# Reading a minibinder's interface with a SnoaL-like protein

A lone tryptophan sits on an alanine-rich helix of our target, a SnoaL-like domain-containing protein from Actinomycetes. That helix, a proline-rich loop and a cluster of nonpolar side chains make up much of the site.

The target sequence is: MTDTPDDAPDSNPHENPPDTPPKPPALTPRTVLTRFHQAMRDKSADDLADLYAVDAVHEFPFSTPNFPPRFEGREAVRAGYRAAWGASPVRVADIADVTVHETADPAVIVAEQVVVGELPSREGTFTVPGLLVLRVEGGLITRCRDYMDGLGVARALGTPPS

The starting binder has 65 residues, forming three helices and a short tail: PSLLEDALLAHKLQFSPKDYKIKKKEILDKYKKFKKENGIDDSEDDSDEETQKKFLAKLFLDNLI

Co-folded model of the target and the binder:
């Protein structure tokens, strides 16, 4: 009856160029996580903060008395990590054992990870497990909960190598 | 800006002006005490980046990664 091949066109966006240039696709949560980890390796507070929406929140649910329990806004993230990473003697050699859990909400992922660190004063490495809950909307972090093992960091920095 | 200025800015952006005033005083008092405990002259060199690094590494101990 109809003898048209399976390639019959009914609409073709390539025949009608858009009135404006197409926007690049927004970064996925997994791609944002990859860039998050790279900023940690580079100790680049600017690269990290640029992943955040202007009014995003970075929380530390295992907070400590001498560190803010959260950074409210991209510029607080930038300033906080400039101070922390600028002061830190740690070199992040690797982000290992990364396990990414997608959730029922496509904007939200949970990442389990192990930071492998080095100190310039010592041979060998230490490890610090962690978990990030990232909400990424429009290619930017809108909320991060950073369940870092602060005790593990303190032990590594305060404990001589054996 | 200096590392200490960055640390203060991170706090300033999260607290009301009243609460920030308290927090700023606490941090600066800790810095003054840190300098005294480490034999660093009270005469000003607040721009000494190595001293600020050591202070902030101690202050932030748990959050350096």
């Amino acid at each position: 009856m109809t003898d048209t091949p399976d390639d019959a066109p009914d609409s073709n966006p390539h025949e009608n160029p858009p009135d404006t240039p197409p926007k690049p696709p927004a970064l996925t949560p997994r791609t944002v996580l990859t860039r998050f980890h790279q900023a940690m390796r580079d100790k680049s507070a600017d690269d990290l903060a640029d992943l955040y929406a202007v009014d995003a929140v970075h929380e530390f649910p295992f907070s400590t008395p001498n560190f803010p329990p959260r950074f409210e806004g991209r510029e607080a993230v930038r300033a906080g990590y400039r101070a922390a990473w600028g002061a830190s003697p740690v070199r992040v050699a690797d982000i290992a054992d990364v396990t990414v859990h997608e959730t029922a909400d496509p904007a939200v992922i949970v990442a389990e990870q192990v930071v492998v660190g080095e100190l310039p004063s010592r041979e060998g490495t230490f490890t610090v497990p962690g978990l990030l809950v990232l909400r990424v909307e429009g290619g930017l972090i809108t909320r991060c909960r950073d369940y870092m093992d602060g005790l593990g960091v303190a032990r590594a920095l305060g404990t001589p190598p054996s | 800006p200096s590392l200490l200025e960055d640390a203060l800015l991170a706090h300033k952006l999260q607290f009301s002006p009243k609460d920030y005033k308290i927090k700023k005083k606490e941090i600066l008092d800790k810095y003054k005490k840190f300098k005294k405990e480490n034999g660093i002259d009270d005469s000003e060199d607040d721009s000494d980046e190595e001293t600020q690094k050591k202070f902030l590494a101690k202050l932030f101990l748990d959050n350096l990664i």

All structures and binding outcomes here are computed predictions, and none comes from an experiment. Each variant makes one change to the running best and is compared with it.

## The tail

Problem: Binder N63 hydrogen-bonds to target T64 and touches target F67 and M148. What does N63R do?

Solution: The modelled interaction gets far stronger, and N63R enters the running best. Arginine keeps the nonpolar contacts, reaches target F60, and trades the T64 bond for one to the backbone of target F62. Its length probably lets it lie along the rings while its tip finds a carbonyl.

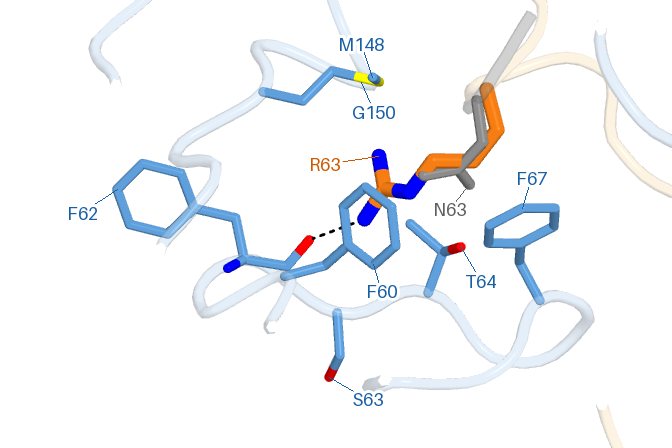
N63R, with the old side chain gray, the new one orange, and target residues including F60, F62, F67 and M148 blue. Dashes in these pictures mark polar contacts in a single prediction; only those that persist from model to model count as bonds in the text.

## The helices

Problem: On the first helix, binder L3 rests against target G86. How does L3N fare?

Solution: It underperforms in silico, so leucine stays. Asparagine only grazes target A83 and G86, suggesting that a nonpolar group covers this surface better.

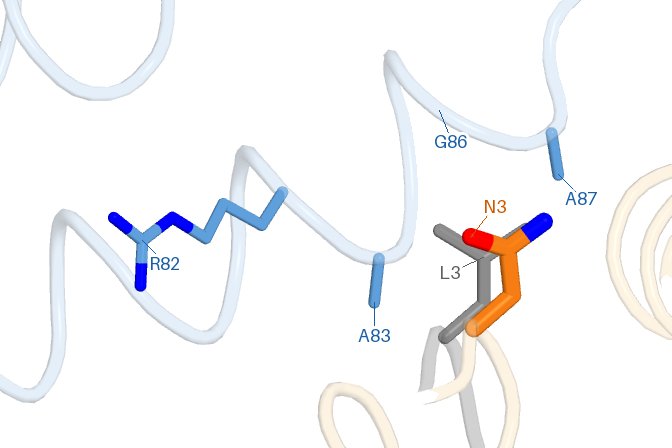
L3N beside target A83 and G86.

Problem: From the second helix, binder K30 hydrogen-bonds to target N66. What follows from K30V?

Solution: The change is expected to reduce affinity and is dropped. Valine makes no lasting contact with the target, so the missing bond is the likely cost.

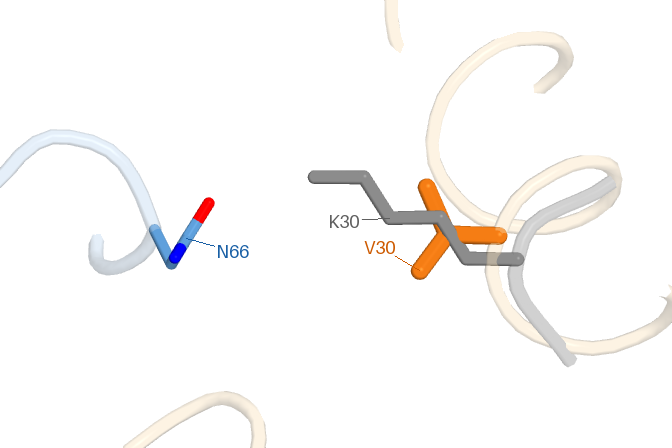
K30V beside target N66.

Problem: Binder D6, on the first helix, touches target A79, R82 and A83. Does D6E matter?

Solution: Predicted affinity hardly moves, and aspartate stays. Glutamate forms a salt bridge with target R82 but leaves A79, and these effects may cancel.

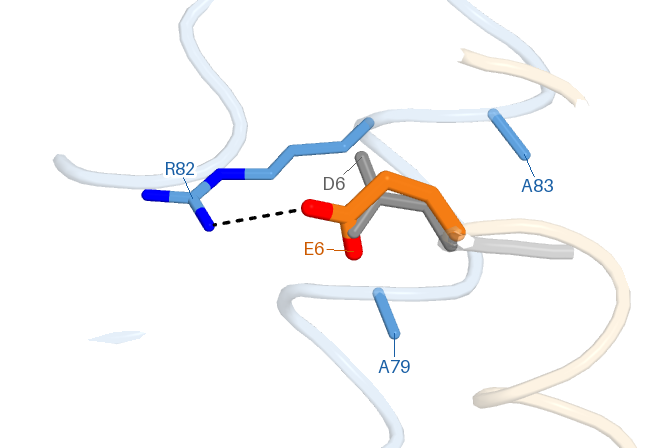
D6E with target A79, R82 and A83.

Problem: On the third helix, binder K53 lies against target A87. What about K53Y?

Solution: This is computed to be unfavorable, and lysine remains. Tyrosine touches both target G86 and A87, while binder A10 loses target F71. The local contacts offer no clear explanation.

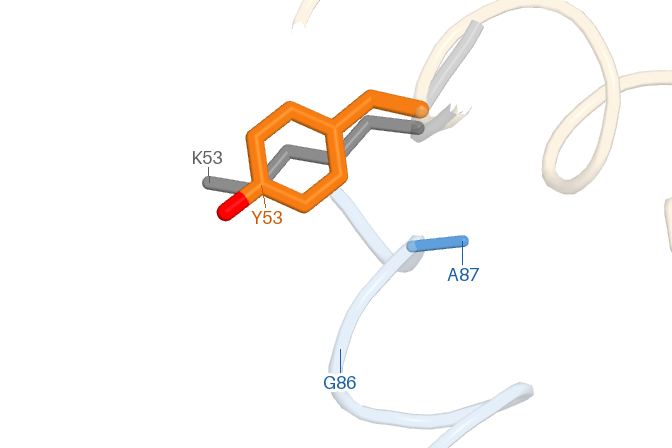
K53Y beside target G86 and A87.

## Along the tail

Problem: Binder R63 meets target F60, F67 and M148 and bonds to the target's F62 backbone. How does R63Y compare?

Solution: The modelled interaction gets weaker, so arginine is retained. Tyrosine touches both rings but loses M148 and the backbone bond, suggesting that aromatic contact alone cannot replace them.

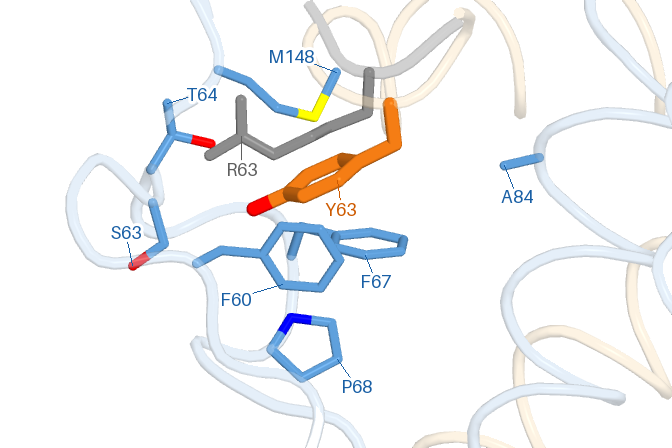
R63Y among target F60, F67 and M148.

Problem: Binder L61 contacts target A154 and L157. What happens with L61P?

Solution: This variant outperforms in silico and becomes the running best. Proline keeps target A154 and exchanges L157 for T159 and P161, while the backbone of binder L59 gains a hydrogen bond to target N66. The ring restricts the backbone and may hold the tail in a suitable bend.

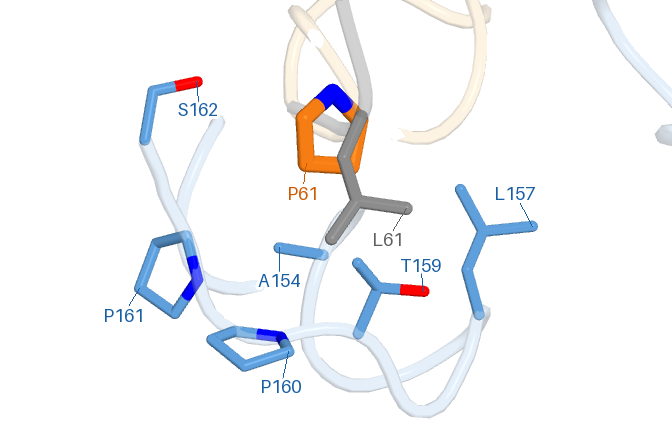
L61P near target A154, L157, T159 and P161.

## The target's strand

Problem: Ending the first helix, binder Q14 lies against target P68, R70 and E72. What would you expect of Q14S?

Solution: It is expected to enhance affinity and is carried forward. Serine hydrogen-bonds to the backbone of target R70 and E72. Binder A10 also regains target F71, and binder F15 meets target P68 and P69. The shorter side chain plausibly lets the helix settle closer.

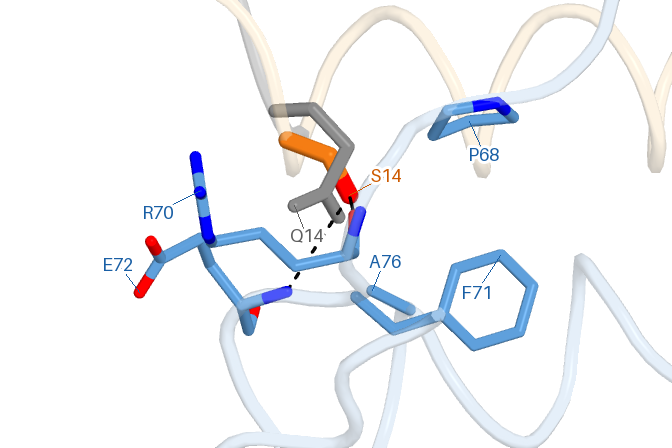
Q14S alongside target P68, R70, F71 and E72.

## The tail and the helix contacts

Problem: In the tail, binder L64 touches target A84, S88 and L157, and its backbone bonds to S88. Does L64I shift the balance?

Solution: The prediction is essentially unchanged, so leucine stays. Isoleucine keeps the same partners, suggesting that either branching pattern fits.

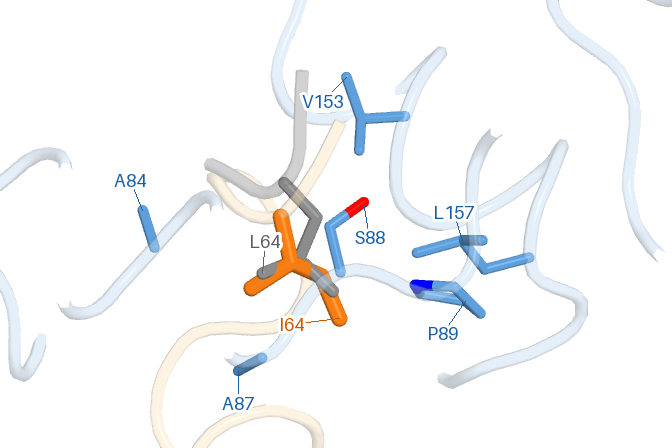
L64I among target A84, S88 and L157.

Problem: The binder's terminal I65 nestles among target V90, V115, V128 and V153, with its backbone bonded to target W85. What does I65F bring?

Solution: It is computed to be neutral and is not kept. Phenylalanine gains target M40 and M148 but loses V128 and the W85 bond, apparently an even trade.

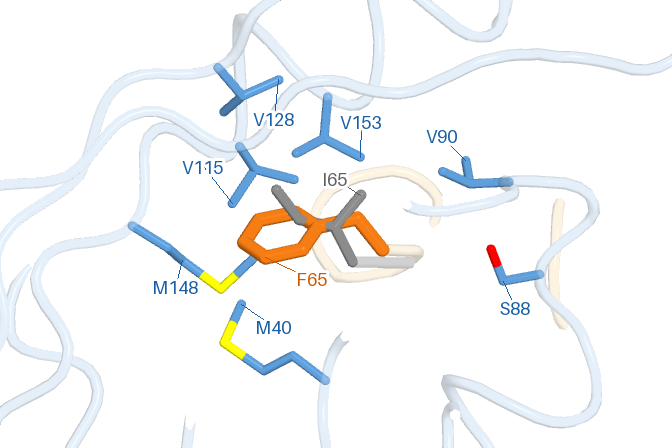
I65F among target M40, V90, V115, V128, M148 and V153.

Problem: Binder D62, in the tail, touches target T64, G150 and P161 and hydrogen-bonds to target S162. What if D62K reverses its charge?

Solution: The modelled interaction holds steady, and aspartate remains. Lysine loses the S162 bonds but reaches target A154 and bonds to the target's P161 backbone, which may compensate.

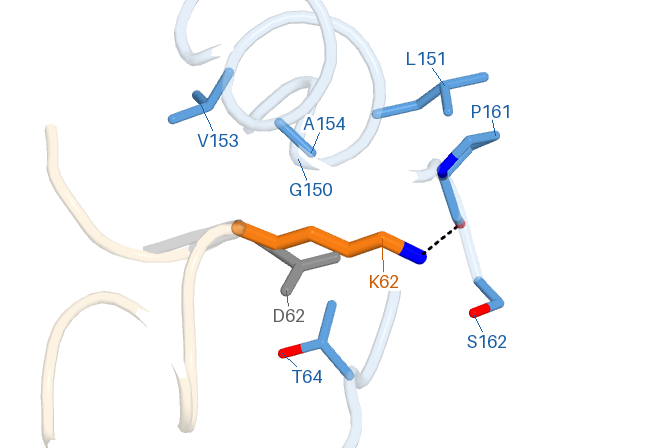
D62K near target T64, A154, P161 and S162.

Problem: On the third helix, binder L59 leans on target N66, and its backbone bonds to target N66 and S162. How does L59Y do?

Solution: The two perform alike in silico, so leucine is retained. The contact and backbone bond with N66 persist, although the S162 bond goes, as does binder K30's bond to N66. The contacts do not show what offsets these losses.

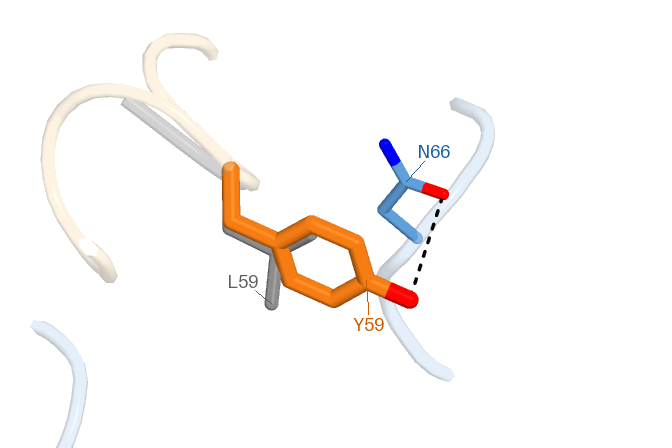
L59Y beside target N66.

Problem: Binder L9, on the first helix, touches target A79. What is the effect of L9F?

Solution: Expected affinity stays level, and the change is set aside. Phenylalanine also touches only A79, so its extra surface seems to go unused.

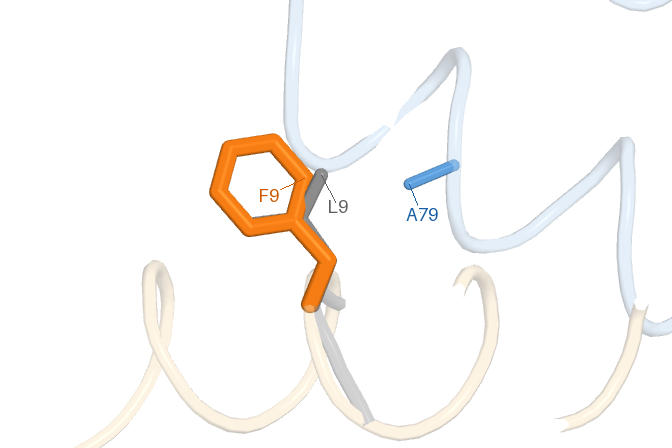
L9F beside target A79.

Problem: Return to binder D62, bonded to target S162 and touching target T64, G150 and P161. What does D62R do?

Solution: It ties in silico with the running best, which stands. Arginine keeps target T64 and G150, adds L151, and gives up P161 and S162. Together with lysine, this suggests that the sign of the charge matters little here.

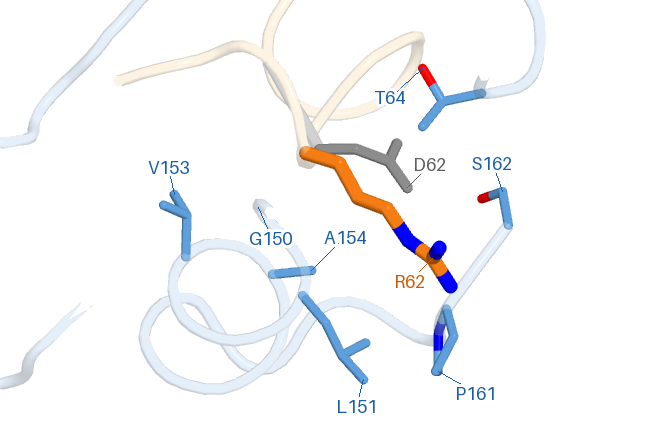
D62R near target T64, G150, L151 and S162.

Problem: The binder's own F60, where the tail begins, spans target F67, A83 and A84. What comes of F60M?

Solution: Computed binding is much the same, and phenylalanine stays. Methionine reaches the same residues, so nonpolar bulk probably counts for more than aromaticity.

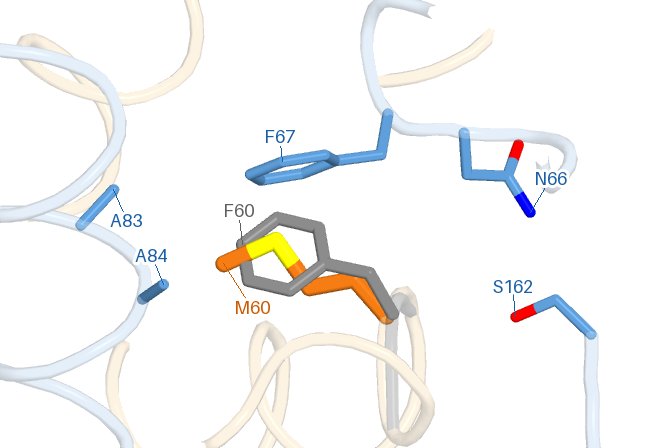
Binder F60M with target F67, A83 and A84.

Problem: Binder P61 now rests on target A154 and T159. Where does P61S land?

Solution: It lands about level in silico, and proline is kept. Serine touches only target T159, while binder D62 gains a hydrogen bond to target T64. Since serine does as well, proline's advantage over leucine may owe more to small size than to rigidity.

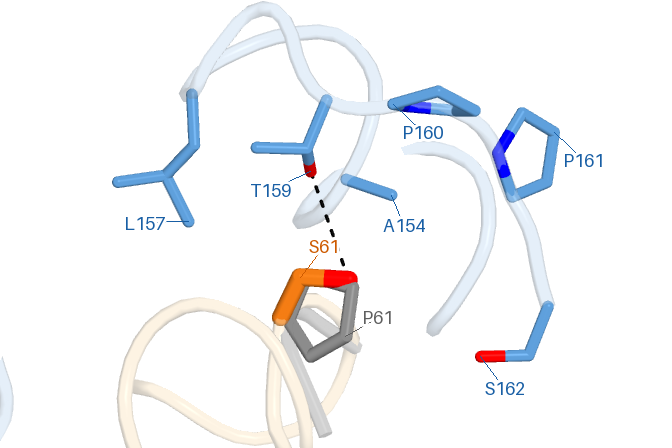
P61S near target A154 and T159.

Problem: Just past the first helix, binder F15 lies against target P68 and P69. Does F15Y alter things?

Solution: The modelled interaction is about as strong, and the change is not adopted. Tyrosine meets the same prolines, and its hydroxyl appears to add nothing.

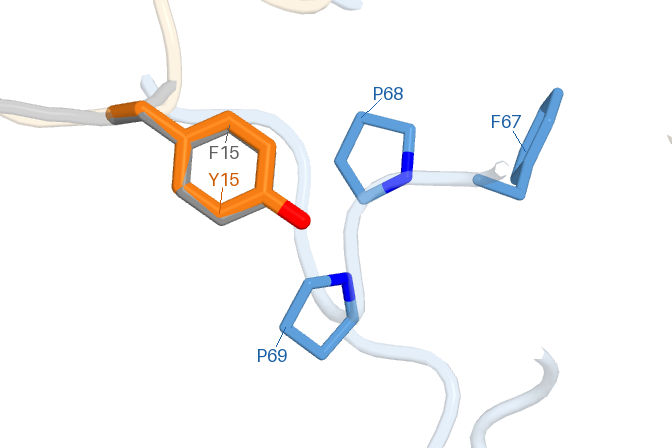
F15Y beside target F67, P68 and P69.

Problem: Binder K53 now touches target G86 and A87. How does K53I compare?

Solution: No real shift in affinity is predicted, so lysine stays. Isoleucine keeps only target A87. The charge thus seems dispensable, and tyrosine's poorer showing may reflect its bulk or shape.

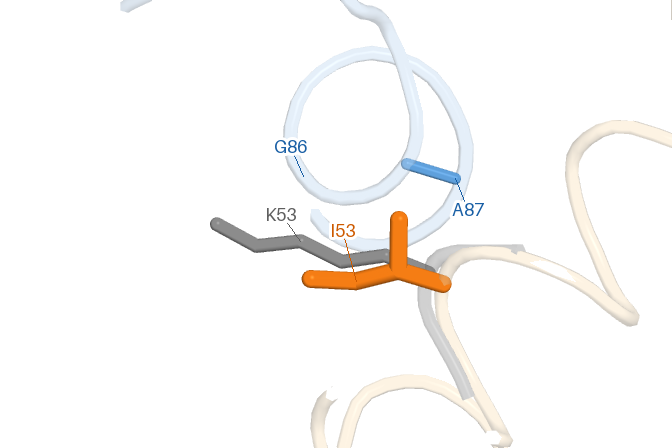
K53I beside target G86 and A87.

Problem: Binder D6 still sits against target A79, R82 and A83. What happens with D6G?

Solution: The change is computed to be unfavorable and is left out. Glycine merely brushes target A79 and A83, binder A10 loses target F71, and binder S14 loses its bond to target E72. As glutamate is tolerated, this position may need a side chain to seat the helix, which glycine could also loosen.

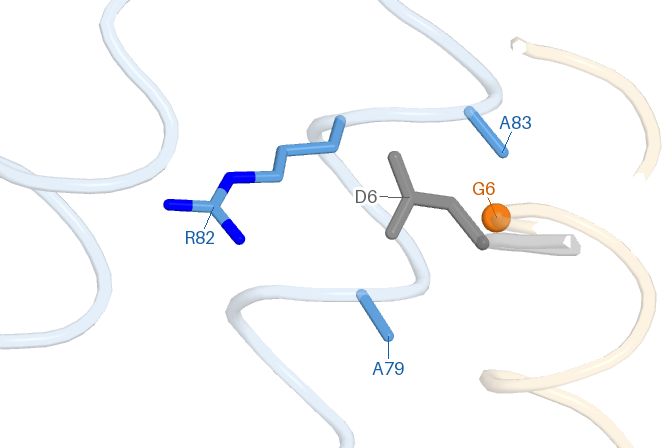
D6G with target A79, R82 and A83.

## The whole interface

The overall best carries Q14S/L61P/N63R and far outperforms the start in silico, with a confidently predicted interface.

Its sequence is: PSLLEDALLAHKLSFSPKDYKIKKKEILDKYKKFKKENGIDDSEDDSDEETQKKFLAKLFPDRLI

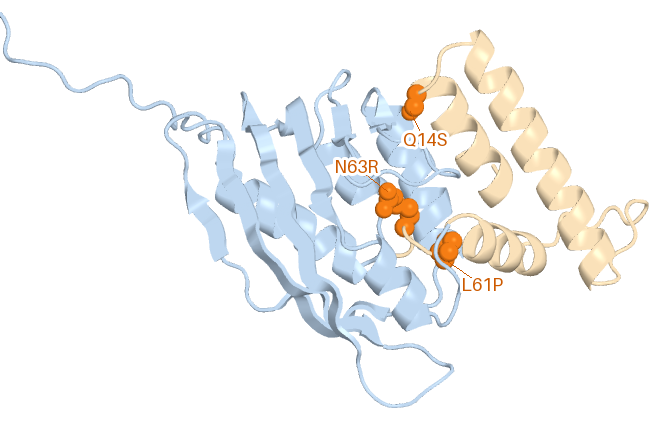
The final complex, with the target pale blue, the binder pale orange, and the side chains of Q14S/L61P/N63R as orange spheres.

What does this target want from a binder? In the tail, the predictions favor arginine at binder position 63 above all, lying along target F60, F67 and M148 and bonding to the target backbone. They favor a compact residue at 61, either proline or serine. Nonpolar side chains at binder positions 60, 64 and 65 cover the target's alanines and valines with some freedom of shape, while 62 accepts either charge.

On the binder's helices, the predictions favor serine at 14 to bond with the target's strand, leucine at 3, aspartate or glutamate at 6, and lysine at 30 to reach target N66. They disfavor asparagine at 3, glycine at 6, valine at 30, and tyrosine at 53 or 63. Aromatic rings at 9, 59 or 65 bring no predicted gain.